# Side-chain swaps in a minibinder for nucleoredoxin 3

The starting design is a 64-residue, three-helix minibinder that sits against the thioredoxin domain of probable nucleoredoxin 3 from Arabidopsis thaliana.

Target sequence: EKLLTHESRNYVVARNGSKVLVSKLVGKTIGLYFGAHWCPPFRSFTSQLVDVYNELATTDKGSFEVILISTDRDSREFNINMTNMPWLAIPYEDRTRQDLCRIFNVKLIPALVIIGPEEKTVTTNAREMVSLYGSRSFPFTESRIVELKA

Starting design: NPDEKLSDEILERIRRILEKTGSIEKVIRWLKDYLSDNISILSEDMKEFLRRMIEFHKDLLANQ

This is the structural model for those sequences.
């Protein structure tokens, strides 16, 4: 995915610091998760998102991945977030964190942006969907939202 | 937890300012005024949250 890489970096990082090639994420629905540890609503929403992520890993194995876009200014707080999260992240030092905030016009955290398998934005309102419907929100499409509201 | 409820209310106020004005500068102004006006009654955790929220929006403004 071109959004997640640049000339000198073709990977995201797992909790243990391991590199995961962005090419391995091709074909997945991706949740771009913006937030910071110092933000209490971010910490609260993270718990809900972990539940959703784990449920989808069981019911829709390999179809959903989350990438943390940390807005922390302190690498220790970034590392704390990662200890509580089962998913991946943009490296703390990487400019892609700021680039994605600009691209998606993220002005308030927490925020969850869903990118479909074809690298197109599916929704920027996924935080509300997760809060209301949990894992039933997947794949977060407009038609799914209509189904859930019926 | 009253701090969690207050933090949600602060986020909602920020959201409204952004909807009405689109102005990160006005968000920063509101946050600074709120912190200053309430500094004697806010918990240390909420003071830190407000300071970090100000910093977050200053970074957004600087990075466009």
């Amino acid at each position: 995915e071109k959004l997640l890489t640049h000339e000198s970096r073709n990977y995201v990082v797992a909790r243990n610091g391991s590199k995961v090639l962005v090419s391995k994420l091709v074909g997945k629905t991706i949740g771009l998760y913006f937030g910071a540890h110092w933000c209490p609503p971010f910490r609260s929403f993270t718990s809900q998102l972990v539940d959703v992520y784990n449920e989808l890993a069981t019911t829709d194995k390999g179809s959903f991945e989350v990438i943390l876009i940390s807005t922390d200014r302190d690498s220790r707080e970034f590392n704390i977030n990662m200890t509580n999260m089962p998913w991946l992240a943009i490296p703390y030092e990487d400019r892609t964190r700021q680039d994605l905030c600009r691209i998606f016009n993220v002005k308030l955290i927490p925020a969850l942006v869903i990118i479909g398998p074809e690298e197109k934005t599916v929704t920027t309102n996924a935080r509300e969907m997760v809060s209301l419907y949990g894992s039933r929100s997947f794949p977060f499409t407009e038609s799914r939202i209509v189904e859930l509201k019926a | 937890n009253p701090d969690e409820k207050l933090s949600d209310e602060i986020l909602e106020r920020i959201r409204r300012i952004l909807e009405k004005t689109g102005s990160i500068e006005k968000v920063i102004r509101w946050l600074k005024d709120y912190l200053s006006d309430n500094i004697s009654i806010l918990s240390e955790d909420m003071k830190e949250f407000l300071r970090r929220m100000i910093e977050f929006h200053k970074d957004l403004l600087a990075n466009q």

Binder helix 1 lies across target P40, P41, K107 and L108, and helix 2 touches K107. Helix 3 covers the target's W38 region and K107 loop and forms salt bridges with target R73 and E77.

All structures and binding effects here are computed, not measured. Each trial alters the working design, the best so far, and is compared with it. Only improvements carry forward.

## Trial 1: N63Q

Binder N63, in helix 3, grazes target Q98 and R102. Is binding impaired by N63Q?

Prediction: No, it is preserved. The longer amide still only brushes Q98, which may explain the similar result.

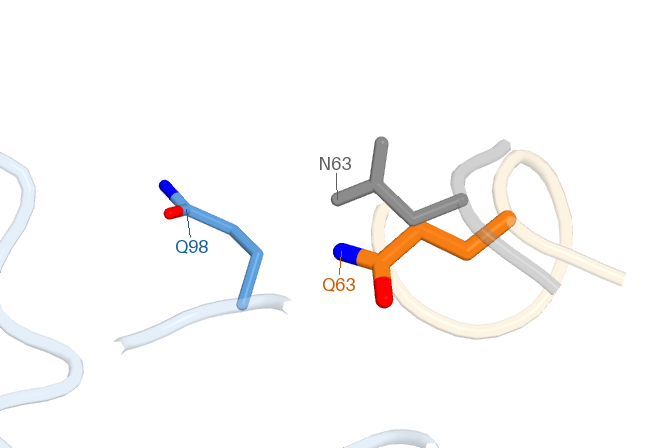
N63Q near target Q98, with the old side chain gray, the new one orange and the target blue. Each close-up shows one of several predicted models, with close polar atoms joined by dashes; the discussion ignores those that don't recur across predictions.

## Trial 2: I14V + L18A

In helix 1, binder I14 rests on target L108, and binder L18 on target K107. Does I14V + L18A damage binding?

Prediction: It does; binding suffers. V14 still reaches L108, but A18 loses K107 and binder L11 leaves L108. The smaller side chains probably loosen the packing, though neither is tested alone.

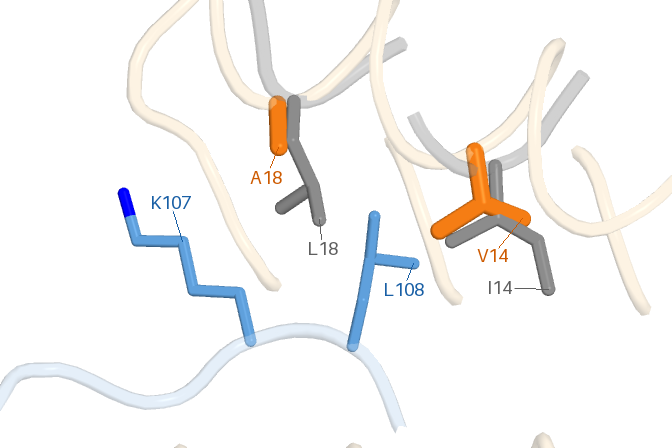
I14V + L18A beside target K107 and L108.

## Trial 3: E48D

Binder E48, in helix 3, has no lasting target contact. Would E48D be worth keeping?

Prediction: Yes, binding improves, and the swap joins the working design. D48 also lacks a steady partner, and binder D59 stops packing against target R73, so the contacts do not explain the gain.

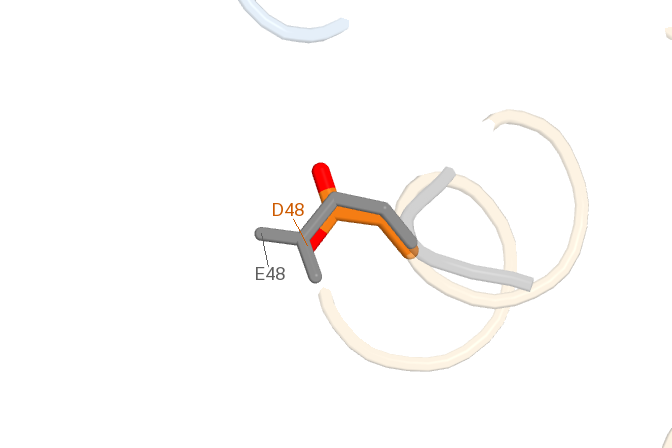
E48D, with no target residue near enough to draw.

## Trial 4: I41V

Binder I41 lies in a loop without a regular target partner. Does I41V weaken binding?

Prediction: No, it holds. Valine makes no steady contact either, so the missing methyl group seems to matter little.

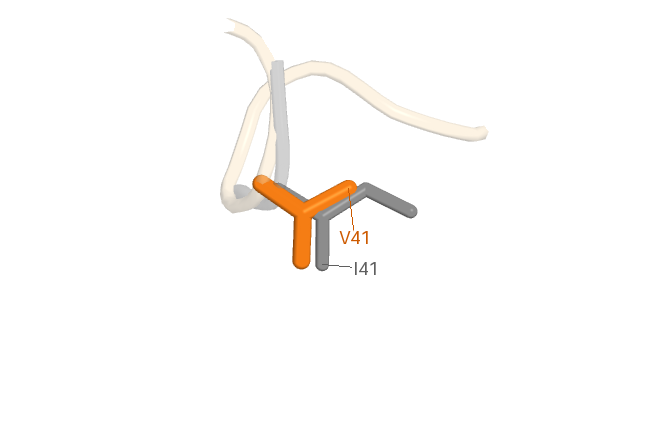
I41V, with no target residue within drawing range.

## Trial 5: S7I + Q64D

Binder S7, in helix 1, meets target P40 and P41, while the binder's terminal Q64 has no stable contact. Does S7I + Q64D harm binding?

Prediction: It does; binding declines. I7 keeps both prolines and D64 stays free. Binder L11 loses target L108, while binder N63 settles against target Q98. Bulkier isoleucine may nudge helix 1, but either swap could be responsible.

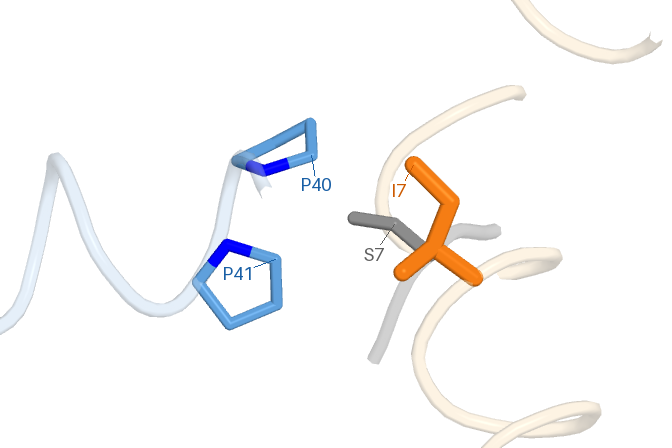
S7I beside target P40 and P41.

## Trial 6: F49W

Binder F49, in helix 3, nestles against target W38, C39 and P40. If F49W were adopted, would it be worth keeping?

Prediction: No, binding declines sharply. Tryptophan adds target P41, but binder S7 loses target P40 and binder I24 loses target K107. The larger ring may force the binder to sit differently.

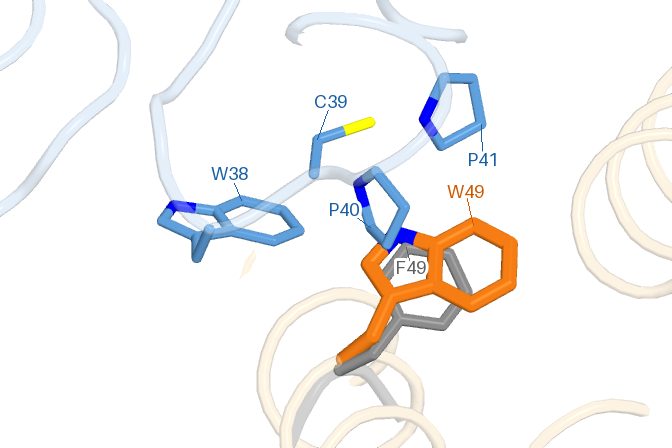
F49W among target W38, C39, P40 and P41.

## Trial 7: R52G

Binder R52, in helix 3, lies against target W38 and forms a salt bridge with target E77. Is binding impaired by R52G?

Prediction: Not at all; it is enhanced, and the swap is kept. Glycine only skims target W38 and R73. Binder D45 and D48 gain salt bridges to target R43 and R73 respectively, and binder M53 reaches target I109. Binder D59 loses its R73 bridge, and binder I24 leaves target K107. Removing a long, positive side chain plausibly lets R73 approach D48.

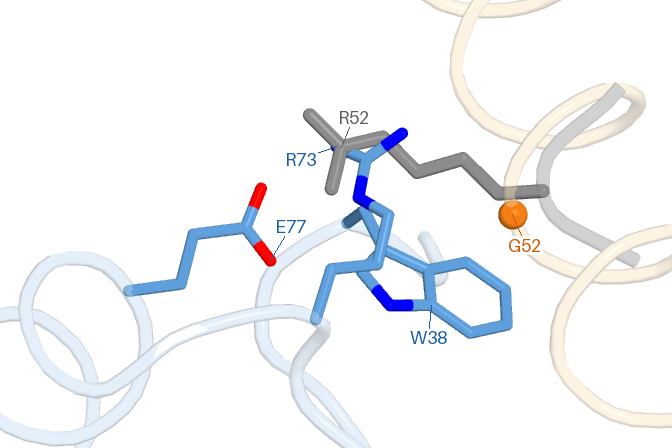
R52G with target W38, R73 and E77.

## Trial 8: E55Q

Binder E55, in helix 3, pairs with target R73 in the starting design but now has no steady partner. Does E55Q damage binding?

Prediction: It doesn't; binding is stable. Glutamine is likewise unengaged, suggesting that this charge is dispensable.

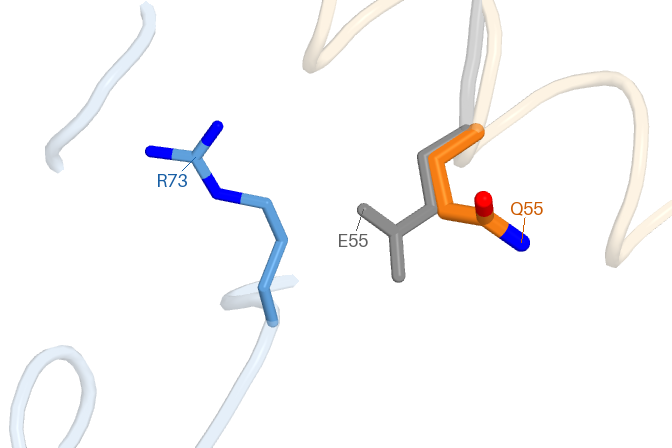
E55Q near target R73.

## Trial 9: R15L

Binder R15, in helix 1, now only brushes target L108. Would R15L be worth adopting?

Prediction: Not especially; binding barely changes. Leucine touches L108 just as lightly, and binder M53 loses target I109. The positive charge appears unnecessary.

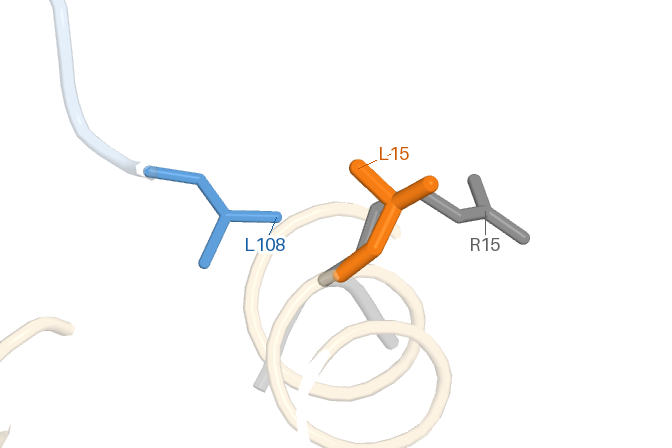
R15L beside target L108.

## Trial 10: F49W

With G52 in place, binder F49 contacts target W38, C39, P40 and P41. Is binding impaired by F49W in this setting?

Prediction: Yes, severely. Tryptophan keeps those partners, but binder S7 again loses P40, binder M53 loses target I109, and binder R15 nears the like-charged target R127. Excess bulk remains the likely cause.

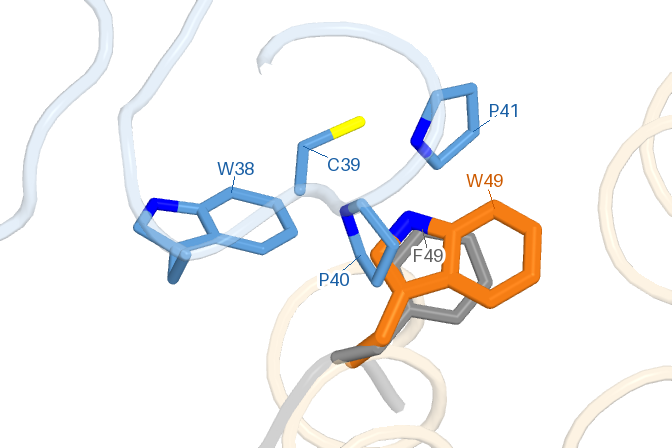
F49W against target W38, C39, P40 and P41.

## Trial 11: E55D

Binder E55 still makes no lasting contact from helix 3. Does E55D hurt binding?

Prediction: It does; binding suffers. Aspartate grazes target R73, and binder M53 loses target I109. Since glutamine is tolerated here, the cost may come from aspartate's shorter side chain, which suits helices less well.

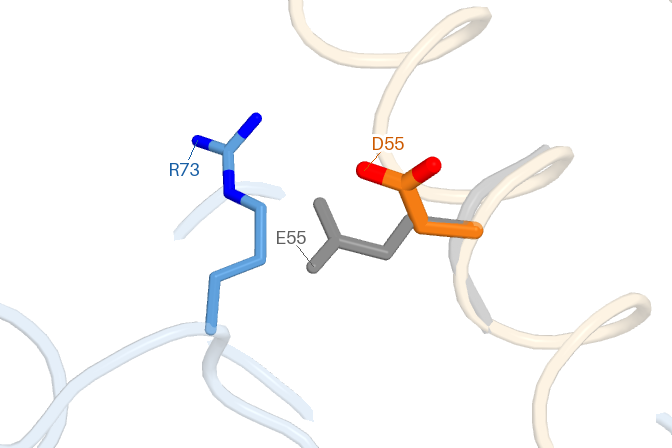
E55D near target R73.

## Trial 12: I14V + Q64Y

Binder I14 leans on target L108, while binder Q64 is free at the chain's end. Would I14V + Q64Y be worth keeping?

Prediction: No, binding falls steeply. V14 retains L108, Y64 finds no steady partner, and binder M53 loses target I109. These contacts hardly explain so large a drop. I14V also features in trial 2, which casts suspicion on it without isolating it.

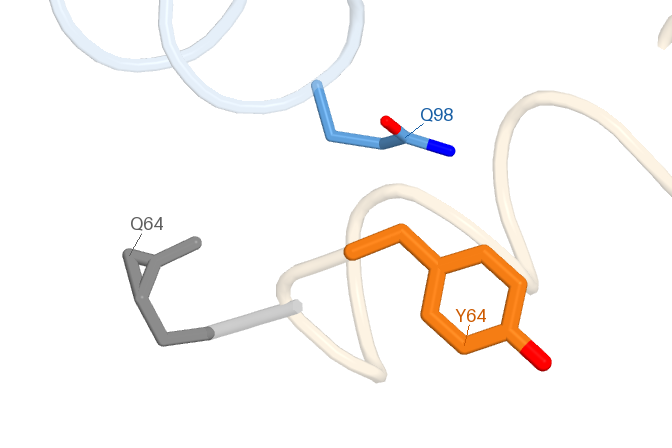
Q64Y near target Q98, with the old binder overlaid on the new pose.

## Trial 13: F49Q + N63I

In helix 3, binder F49 covers target W38 through P41, and binder N63 skims target Q98 and R102. Is binding impaired by F49Q + N63I?

Prediction: Yes, greatly. I63 packs against Q98 and R102, but Q49 keeps only W38 and P40. Binder S7 loses P40 and binder M53 loses target I109. A polar amide probably replaces the ring poorly on this nonpolar patch, though the swaps are not separated.

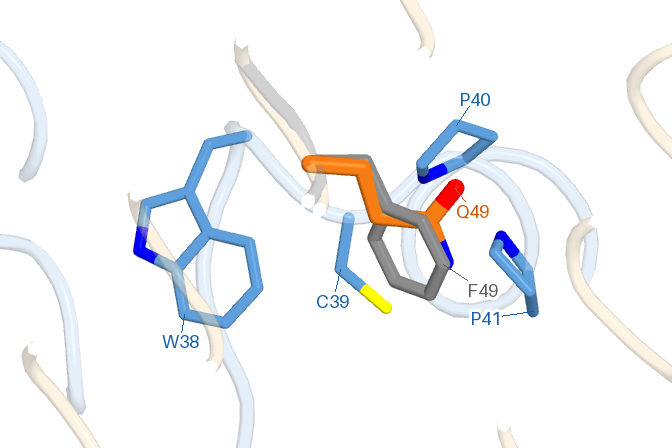
F49Q with target W38, C39, P40 and P41.

## Trial 14: S7A + G52R

Binder S7 sits against target P40 and P41, and binder G52 lightly touches target W38 and R73. Does S7A + G52R damage binding?

Prediction: It does, heavily. A7 keeps both prolines, and R52 regains target W38 and E77. Binder D8 and D59 gain salt bridges, but the contacts gained in trial 7 disappear. Arginine may be undoing that arrangement, although S7A could contribute.

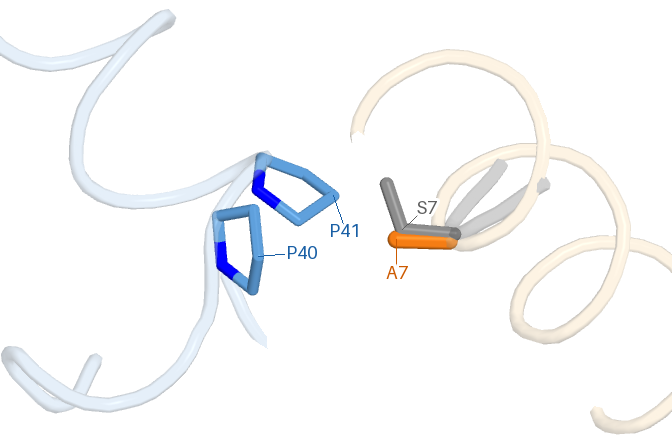
S7A beside target P40 and P41.

## Trial 15: D3L + L11Q

In helix 1, binder D3 has no steady contact, and binder L11 touches target P41 and L108. If D3L + L11Q were adopted, would it be worth keeping?

Prediction: Yes, binding improves, and both swaps enter the working design. L3 rests on target P40. Q11 gives up P41, keeps L108 and hydrogen-bonds to the backbone of target I109. Binder E4, D8 and I24 pick up target P41, R127 and K107 respectively, while binder D45 loses target R43 and binder M53 loses I109. The nonpolar contact, the hydrogen bond or both may anchor helix 1.

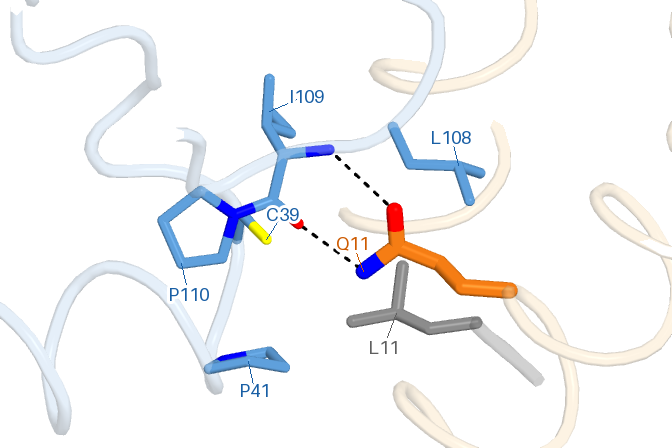
L11Q among target C39, P41, L108, I109 and P110.

## Trial 16: R15P

Binder R15 now rests against target L108. Is binding impaired by R15P?

Prediction: Yes, it is impaired. Proline keeps L108, but binder E4 loses target P41 and S44, and binder S7 loses target P40, despite new contacts elsewhere. Since leucine is tolerated in trial 9, proline probably distorts helix 1.

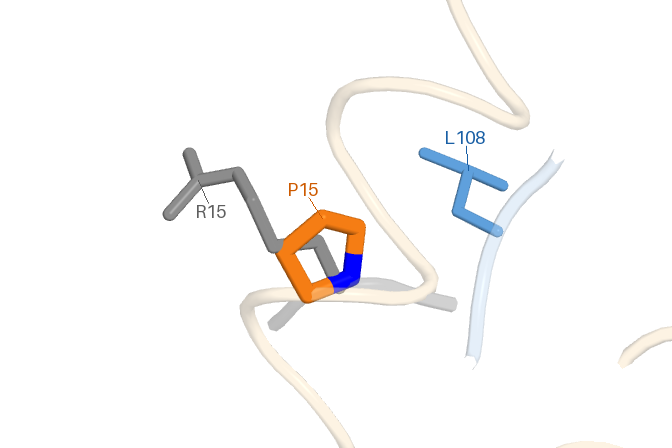
R15P beside target L108.

## Trial 17: G52R

Binder G52 still just grazes target W38 and R73. Does G52R alone damage binding?

Prediction: It does; binding suffers greatly. Arginine recovers target W38 and E77, while target R73 switches from binder D48 to binder E55 and D59. Binder E4 and D8 lose target P41 and R127 respectively. This supports the idea that arginine obstructs a more favorable arrangement.

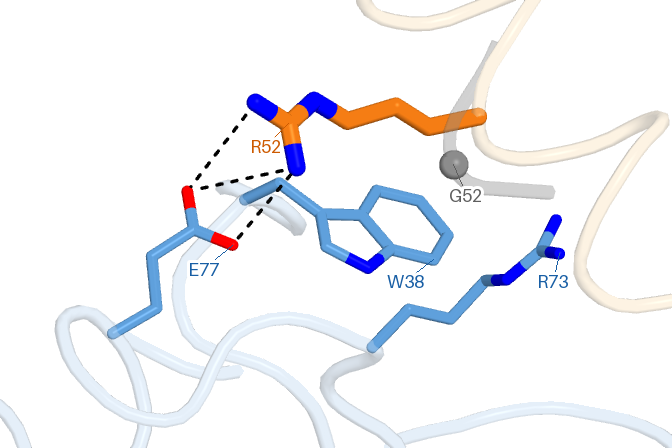
G52R with target W38, R73 and E77.

## The final design

The best design carries D3L + L11Q + E48D + R52G. It is predicted to bind far better than the start, and its interface is modelled with confidence.

Final sequence: NPLEKLSDEIQERIRRILEKTGSIEKVIRWLKDYLSDNISILSEDMKDFLRGMIEFHKDLLANQ

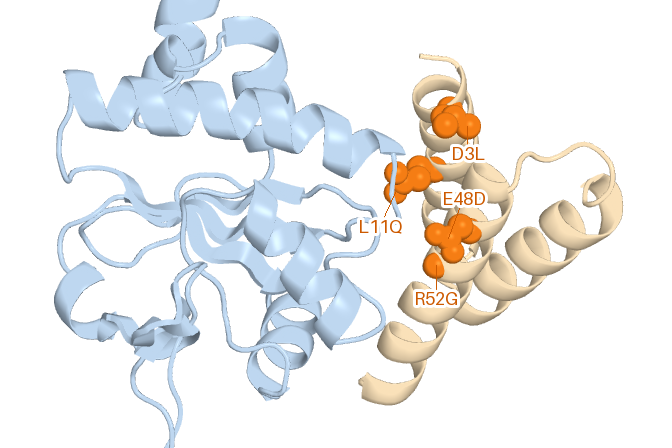
The final complex, target pale blue and binder pale orange, with side chains changed from the start as orange spheres.

## What this target wants

The predictions favor phenylalanine at binder position 49, against target W38, C39 and P40. Binder M53, F56, H57 and L60 extend the interface from W38 to the target's K107 loop, though none is varied. Glycine is favored over arginine at 52, perhaps because it lets aspartate at 48 pair with target R73.

Along helix 1, the predictions favor leucine at 3, on target P40, together with glutamine at 11, bonded to the target's I109 backbone. Paired swaps tentatively support keeping serine at 7 and sizeable nonpolar side chains at 14 and 18. Binder positions 15, 41, 55 and 63 tolerate some change.

The predictions argue against tryptophan and probably glutamine at 49, arginine at 52, proline at 15 and aspartate at 55. They also suggest judging a side chain by its effect on the whole interface, since one that gains contacts can still lower predicted binding.